# Tuning a nanobody against a DUF4440 domain-containing protein

The target, a DUF4440 domain-containing protein: MSSIILNEQKILDIENQLREAMQKSDVGILDQLLHDDLLFVLSDGEVITKEMDLETHRSGNLVLEEITSSIDSVKQIGENVVVTLSSKIKGKMLEQNFEGNFRYLRVWKMFDGQLKVIAGSCVAI

The starting nanobody: QVQLVESGGGLVQAGGSLRLSCAASGFTGYIIQLAWYRQAPGKEREWVAAIITYFDIKKYADSVKGRFTISRDNAKNTVYLQMNSLKPEDTAVYYCYVLSGGEYWGQGTQVTVSA

In silico complex, binder last:
Amino acid sequence: MSSIILNEQKILDIENQLREAMQKSDVGILDQLLHDDLLFVLSDGEVITKEMDLETHRSGNLVLEEITSSIDSVKQIGENVVVTLSSKIKGKMLEQNFEGNFRYLRVWKMFDGQLKVIAGSCVAI
Amino acid sequence: QVQLVESGGGLVQAGGSLRLSCAASGFTGYIIQLAWYRQAPGKEREWVAAIITYFDIKKYADSVKGRFTISRDNAKNTVYLQMNSLKPEDTAVYYCYVLSGGEYWGQGTQVTVSA
């Protein structure tokens, strides 16, 4: 018997969905994948809410052109899945290109058959 | 209500230094970018330096790279521009810029660098 409610392939798939939604600034998909009470700690130490993150994408002023990610670890803890990953990000802010490398931690939790991010952080590496 | 209050401009001799400050208040959304622009007489406004806050990445125009440093305080409500090794061609009105759901500009502070 598998005691795992969620397999690693499902986590890889949902992380890819999130990555693609971020690259496309697909607010509809992001709204589905992010829990309403999400708190996220950014690289500068700011804590943002789901609505703040959605508005960043909705504005179109920050464009994430390339996100290349590699999963570092996946740990299931009850109904929660903790994921760490490394991402290289290239994008634009207005007329300026930028790039950087980051480690993310995200906590996914199952709600009525749907995985949603409930917490996370991002640090520069 | 949103306010951007700039300070620190003035007259300085070439080779000198100035530190500009911009106190930002009244923002309810996440500040996506903090930046400094400048406009010399008879020229178009140009970008000088920026912080992409989401990733804490700092960017500089080639003309000021190595001489100017953008920074912000721990509360992220004040942005600074440390200007070293100033040249007469740095003479301009310097504008604080904030991107947060919309674009916001300060009133400008004059920097004059004498030969």

The site spans helices, strands and loops of the target. It combines hydrophobic side chains, including L62, L64, I89, M93, F98 and F102, with polar ones such as D44, E46, D53 and S59.

All structures and binding effects here are computational predictions that only experiments could confirm. Numbering runs sequentially along each chain, without an antibody scheme. Each candidate mutates the working design, meaning the best nanobody so far.

## 1. Position 56

Problem: What happens to binding if we go with D to G at position 56?

Solution: Predicted binding gets weaker. The binder's D56, in CDR2, rests against target loop residues S43 and D44, which glycine only grazes. Binder F55 gains a backbone hydrogen bond to target S43, but binder Y54 leaves target L42. The lost packing may outweigh the gain, and D56 stays.

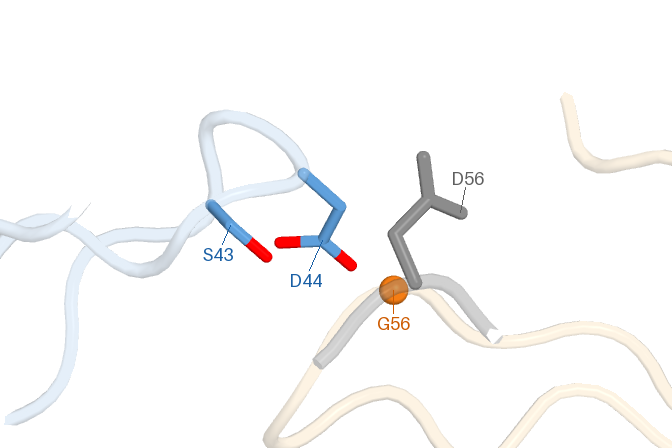
D to G at position 56 beside target S43 and D44, with the old side chain gray, the new residue orange and the target blue. These views use one predicted model apiece and draw its polar contacts as dashes; a bond that most other predictions lack is treated as absent in the text.

## 2. Position 30

Problem: A quick check on Y to T at position 30: gain, loss, or wash?

Solution: A large predicted loss. In CDR1, the binder's Y30 lies against target L42, E46 and I48. With threonine, the nanobody has no reliable placement. A short side chain probably cannot cover the surface that the ring does, so we keep tyrosine.

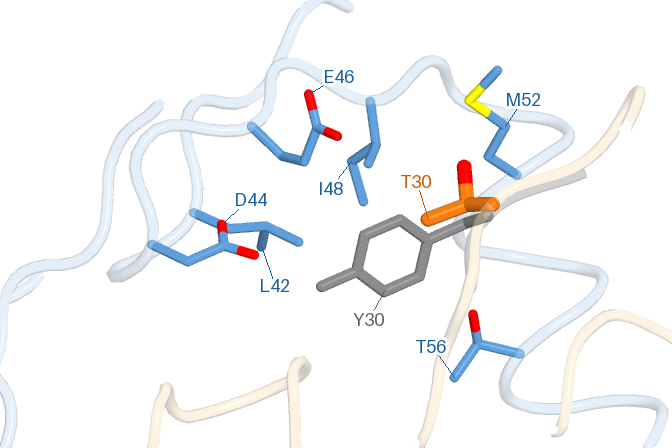
Y to T at position 30, laid onto the earlier design's pose, near target L42, E46 and I48.

## 3. Position 56

Problem: If we make D to N at position 56, does the nanobody lose grip?

Solution: No, its predicted grip stays about the same. Asparagine sits against target S43 and D44 just as aspartate does. Together with the glycine result, this suggests that filling the space matters more than carrying a charge. The working design retains D56.

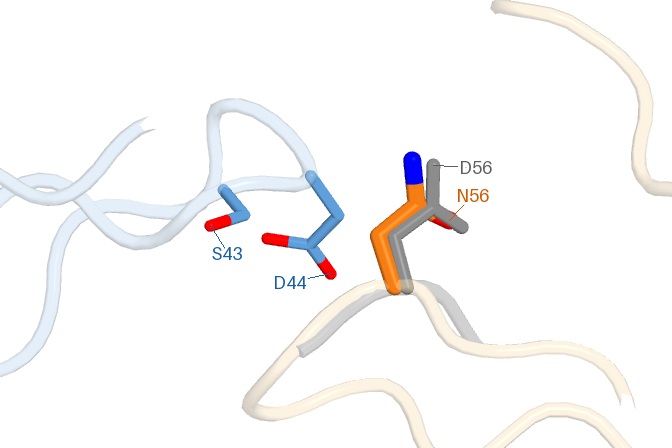
D to N at position 56 beside target S43 and D44.

## 4. Position 54

Problem: Would Y to F at position 54 bind less well than the working design?

Solution: Yes, it is predicted to bind far less well. The binder's Y54, in CDR2, contacts target L42, T56 and L62 and hydrogen bonds to target D53. Phenylalanine lacks only the hydroxyl, which suggests that this bond contributes, but the mutant complex is too uncertain to establish the cause. Tyrosine remains.

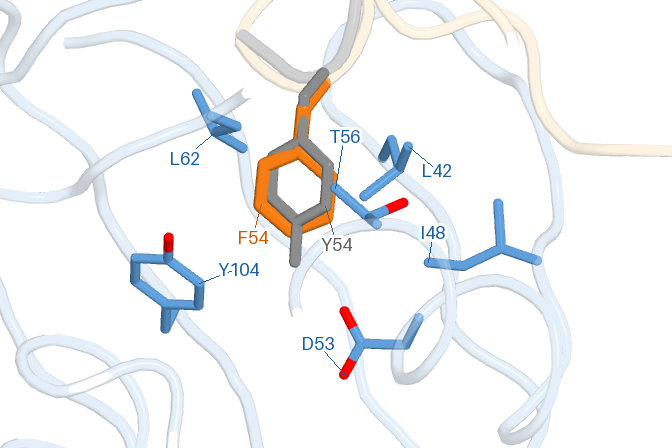
Y to F at position 54 among target L42, D53, T56 and L62.

## 5. Position 59

Problem: Does K to L at position 59 favor or disfavor binding?

Solution: It favors predicted binding. The binder's K59, in CDR2, touches target N97 and hydrogen bonds to its backbone. Leucine gives up both contacts and settles against target F98. Covering an aromatic ring with a hydrophobic side chain may be worth more than a hydrogen bond that competes with water. L59 enters the working design.

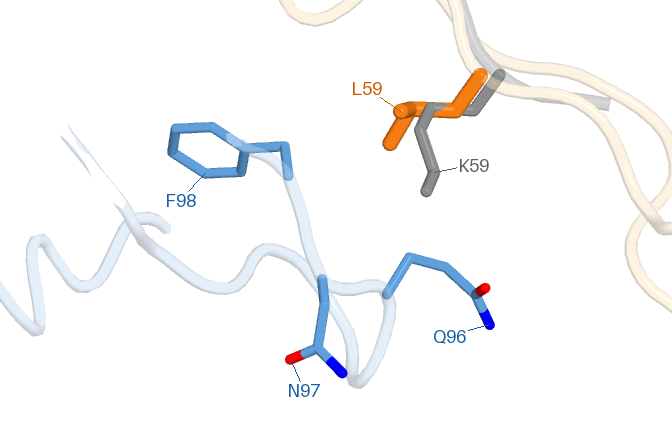
K to L at position 59 near target Q96, N97 and F98.

## 6. Positions 52, 53, 54 and 97

Problem: How would I to P at position 52, T to F at position 53, Y to R at position 54 and Y to R at position 97 together change the interaction?

Solution: They are expected to weaken it greatly. In the working design, binder I52 meets target M93 and F98, binder T53 brushes target D44, binder Y54 bonds to target D53, and binder Y97 leans on target L94. The candidate has no dependable arrangement on the target, and we cannot single out one mutation as the cause. We take none of them.

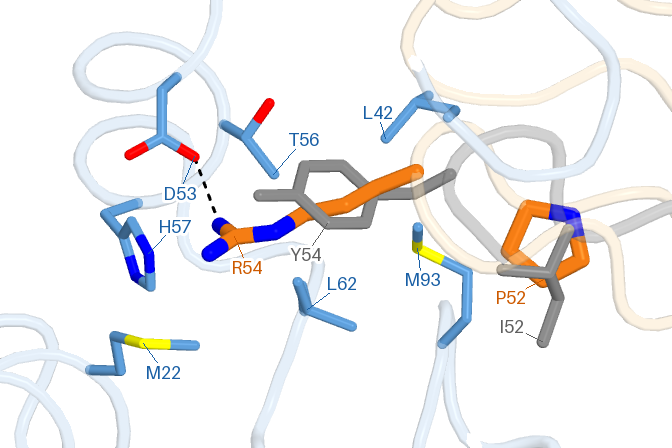
Y to R at position 54 and I to P at position 52 near target D53, T56, L62 and M93.

## 7. Position 56

Problem: With L59 in the binder, what does D to G at position 56 do to binding?

Solution: Modelled binding again gets weaker. Glycine gives up most of aspartate's contact with target S43 and D44. Binder Y54 picks up packing against target D53, apparently too little to compensate, so we hold on to D56.

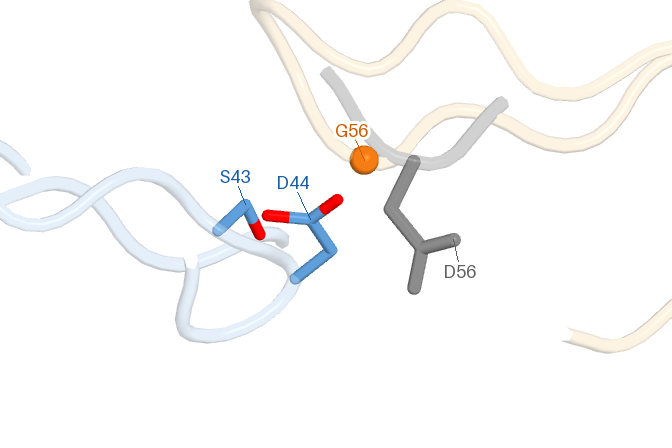
D to G at position 56 next to target S43 and D44.

## 8. Position 59

Problem: Is L to G at position 59 a gain, a loss, or a wash?

Solution: A large computed loss. Leucine covers target F98, whereas glycine merely skims target Q96. Elsewhere, binder L99 loses target L94 and binder Y30 gains target M52. Removing the side chain probably costs hydrophobic contact and may also loosen the backbone. Leucine stays.

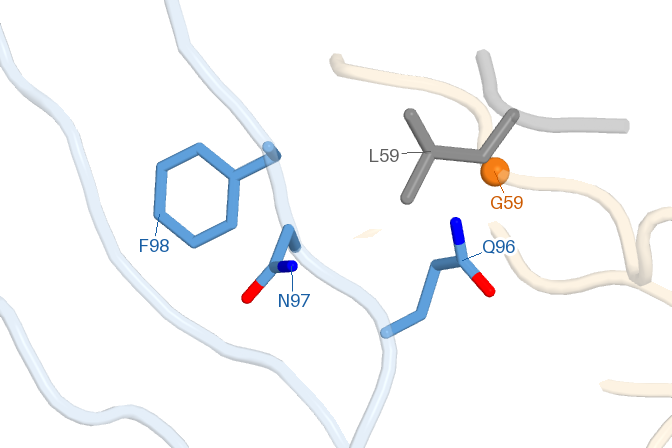
L to G at position 59 near target Q96, N97 and F98.

## 9. Position 55

Problem: Would F to V at position 55 loosen the nanobody's grip?

Solution: Yes, the predicted grip loosens sharply. The binder's F55, in CDR2, nestles among target L62, L64, I89, F98 and F102, while valine reaches only the phenylalanines. Binder Y54 also trades target L42 for D53, binder Y30 gains target M52, and binder D56 approaches the likewise negative target D44. Valine seems too small to span this hydrophobic patch, and we keep F55.

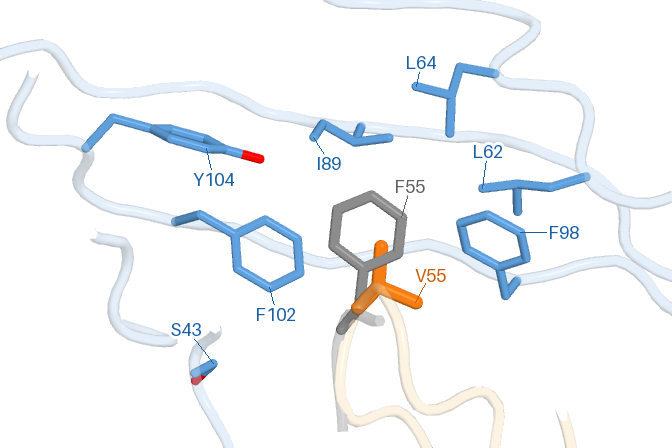
F to V at position 55 among target L62, L64, I89, F98 and F102.

## 10. Positions 32, 52, 53 and 99

Problem: Take I to K at position 32, I to L at position 52, T to N at position 53 and L to K at position 99. Would this candidate bind less well than the working design?

Solution: Yes, far less well by prediction. Binder I32 and I52 both touch target M93, binder T53 grazes target D44, and binder L99 lies against target N61 and L94. Placing two lysines near hydrophobic residues may be costly, but the mutations come together and the new contacts are uncertain. The working design is unchanged.

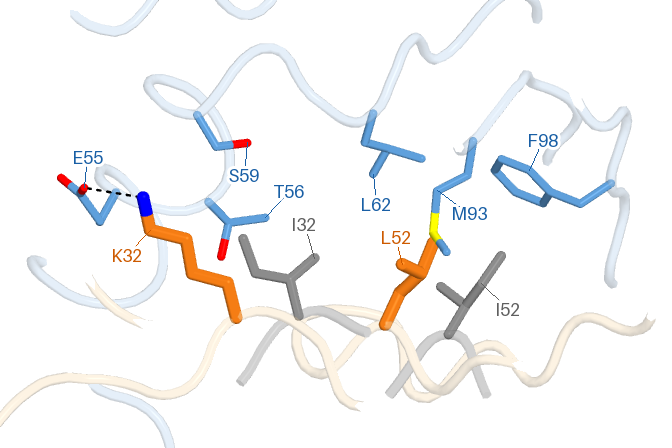
I to L at position 52 and I to K at position 32 near target S59, L62, M93 and F98.

## 11. Position 52

Problem: Is I to F at position 52 favorable or unfavorable for binding?

Solution: It is predicted to be strongly unfavorable. Isoleucine, in CDR2, fits against target M93 and F98, and with phenylalanine no trustworthy complex emerges. Both residues are hydrophobic, so the ring's bulk or shape is the likelier trouble. I52 remains.

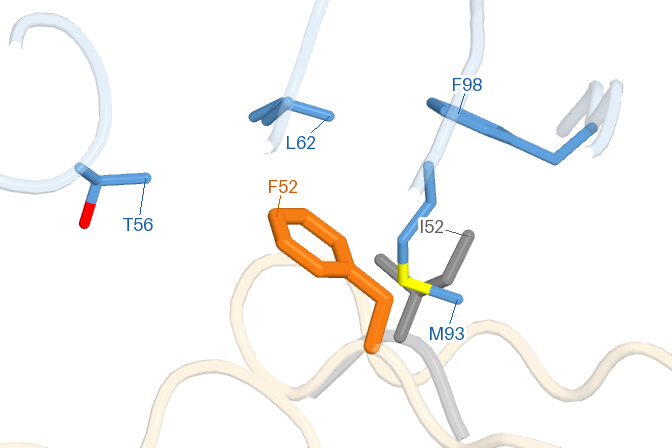
I to F at position 52 near target T56, L62, M93 and F98.

## 12. Position 52

Problem: How would I to P at position 52, on its own, change the interaction?

Solution: It greatly weakens the modelled interaction. We cannot tell whether proline keeps isoleucine's contacts with target M93 and F98, because the nanobody's placement becomes unclear. Proline has less reach and restricts the backbone. With phenylalanine also faring badly, the position appears to need a particular shape, and we keep isoleucine.

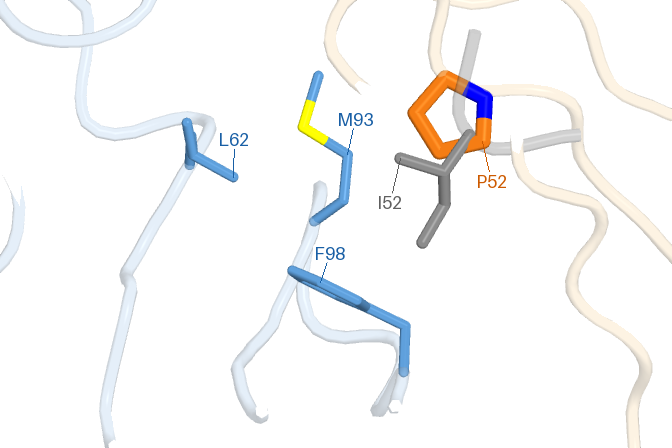
I to P at position 52 near target L62, M93 and F98.

## 13. Position 99

Problem: Gain, loss, or wash for L to V at position 99?

Solution: A predicted wash. The binder's L99, in CDR3, touches target loop residues N61 and L94. The shorter valine keeps only N61, while binder Y30 gains target M52. Either the changes offset each other or this contact with L94 matters little. L99 stays.

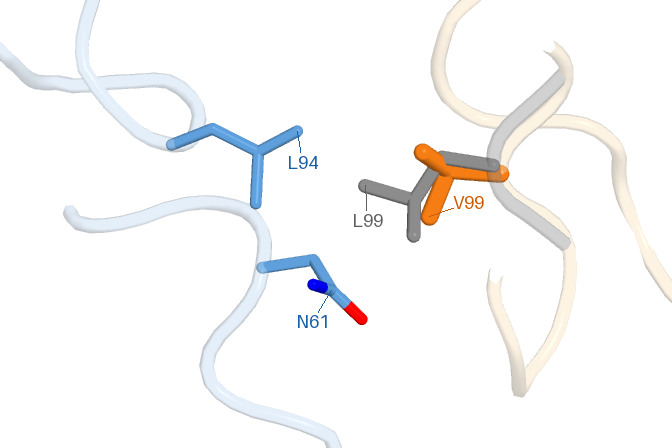
L to V at position 99 beside target N61 and L94.

## 14. Position 57

Problem: If we make I to F at position 57, does the nanobody lose its hold?

Solution: Yes, its predicted hold is much weaker. The binder's I57, in CDR2, rests on target F98 and F102. Another ring might seem a natural partner for them, yet the candidate finds no well-defined binding position. Crowding is one possible reason. We retain isoleucine.

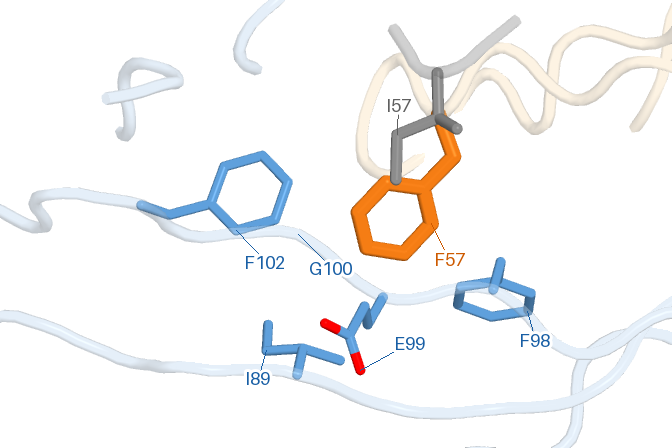
I to F at position 57 near target I89, F98 and F102.

## 15. Position 55

Problem: Would F to I at position 55 bind less well than the working design?

Solution: Yes, computed binding is far poorer. The ring spans target L62, L64, I89, F98 and F102, whereas the isoleucine complex is too uncertain to read. As with valine, a smaller branched side chain seems unable to stand in for a broad, flat ring. F55 stays.

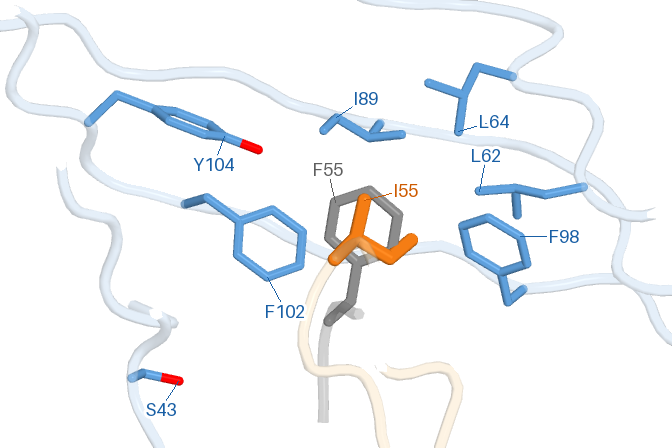
F to I at position 55 among target L62, L64, I89, F98 and F102.

## 16. Position 54

Problem: Does Y to L at position 54 favor or disfavor binding?

Solution: It disfavors predicted binding. Leucine keeps target T56 but loses L42, L62 and the hydrogen bond to D53. Binder Y30 swaps target L42 for M52, binder I32 gains target T56, and binder D56 leaves target S43 and nears the negative charge of target D44. Neither leucine nor phenylalanine has a hydroxyl, which may explain both losses, though the contacts do not say why leucine's is milder. We keep Y54.

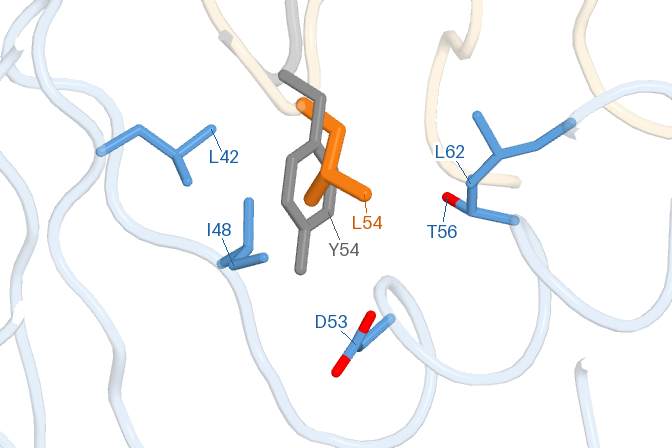
Y to L at position 54 among target L42, D53, T56 and L62.

## 17. Position 33

Problem: How would Q to N at position 33 change the interaction?

Solution: It is predicted to strengthen it. This CDR1 residue contacts target M93 both before and after its side chain shortens by one carbon. The new contact is elsewhere, a salt bridge from binder K76 to target D44. The smaller amide may let the nanobody settle differently, but the local contacts do not explain the gain. N33 joins the working design.

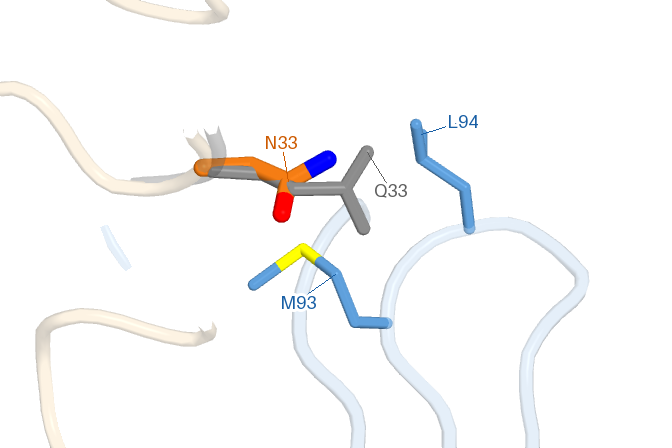
Q to N at position 33 beside target M93 and L94.

## 18. Position 32

Problem: What happens to binding with I to E at position 32?

Solution: Predicted binding improves. Isoleucine, in CDR1, leans on target M93, while glutamate instead hydrogen bonds to S59 in a target helix. Binder Y30 trades target E46 for T56, binder Y54 gains target I48, and binder K76 loses a hydrogen bond to the backbone of target D44. A carboxylate is a good partner for serine, which plausibly accounts for the improvement. We carry E32 forward.

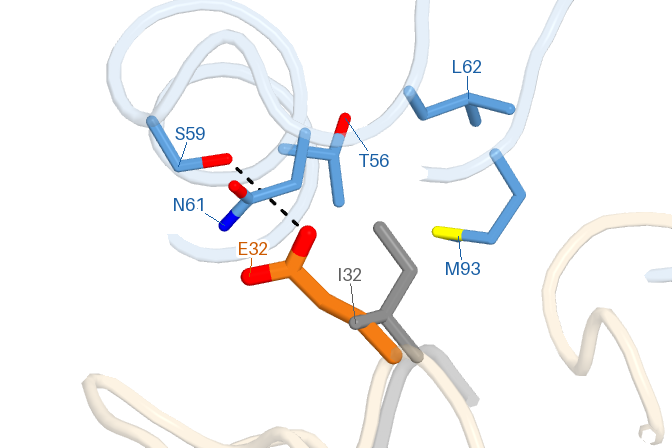
I to E at position 32 near target T56, S59 and M93.

## 19. Positions 56, 58, 59 and 100

Problem: Combine D to G at position 56, K to P at position 58, L to I at position 59 and S to A at position 100. Gain, loss, or wash?

Solution: A predicted gain. Binder D56 rests on target D44, whereas G56 only skims target L42, S43 and D44. Binder L59 covers target F98, whereas I59 just brushes target Q96 and F98. Positions 58 and 100 make no lasting contact before or after.

Elsewhere, binder Y54 gains packing and a hydrogen bond with target H57 while leaving target L42. Binder Y30 loses target T56, binder F55 loses target L62, and binder E32 nears the similarly charged target E55.

Glycine and proline may reshape CDR2 in a way that helps Y54, but no single mutation can take the credit. G56 alone lowers predicted binding in two earlier candidates, so it is either outweighed here or behaves differently in this setting. All four mutations are kept.

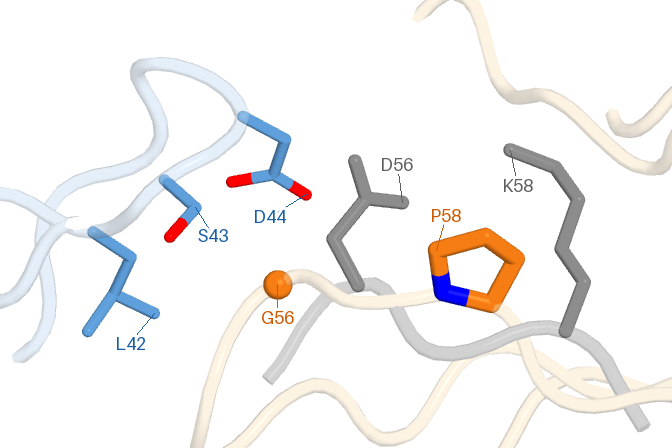
D to G at position 56 and K to P at position 58, with target L42, S43 and D44.

## The resulting design

Candidate 19 is the best overall, and is predicted to bind far better than the starting nanobody, with a confidently modelled interface. It differs from the start by E32, N33, G56, P58, I59 and A100.

Its sequence: QVQLVESGGGLVQAGGSLRLSCAASGFTGYIENLAWYRQAPGKEREWVAAIITYFGIPIYADSVKGRFTISRDNAKNTVYLQMNSLKPEDTAVYYCYVLAGGEYWGQGTQVTVSA

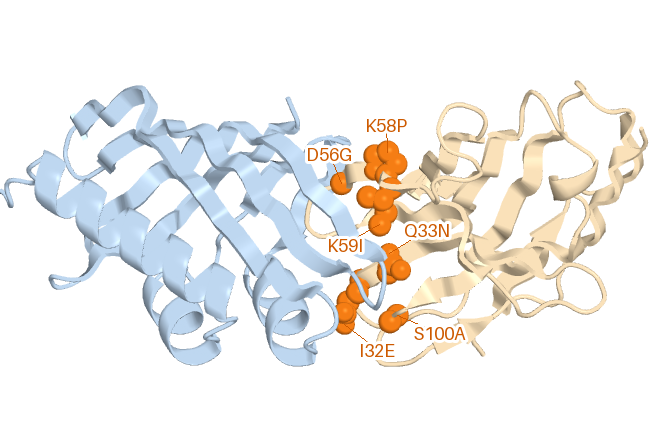
The final complex, with the target pale blue, the binder pale orange and the side chains that differ from the start as orange spheres.

## What this target wants from a binder

The predictions favor an interface centered on CDR2. Binder position 55 wants a phenylalanine ring against target L64, I89, F98 and F102. Position 54 wants tyrosine, which packs against target T56 and L62 and hydrogen bonds to D53 and H57. Isoleucine suits binder positions 52 and 57, the first against target M93 and F98 and the second against F102.

Around that center, the predictions favor tyrosine at binder position 30, glutamate at 32 facing target S59, and asparagine at 33 beside target M93. At binder position 59, leucine does better than lysine, and isoleucine is supported only as part of the final combination. Position 99 tolerates either leucine or valine.

They argue against shrinking binder Y30 or F55, removing the hydroxyl of Y54, putting phenylalanine at 52 or 57, or placing proline at 52. Glycine is also disfavored at 59, and at 56 when introduced alone.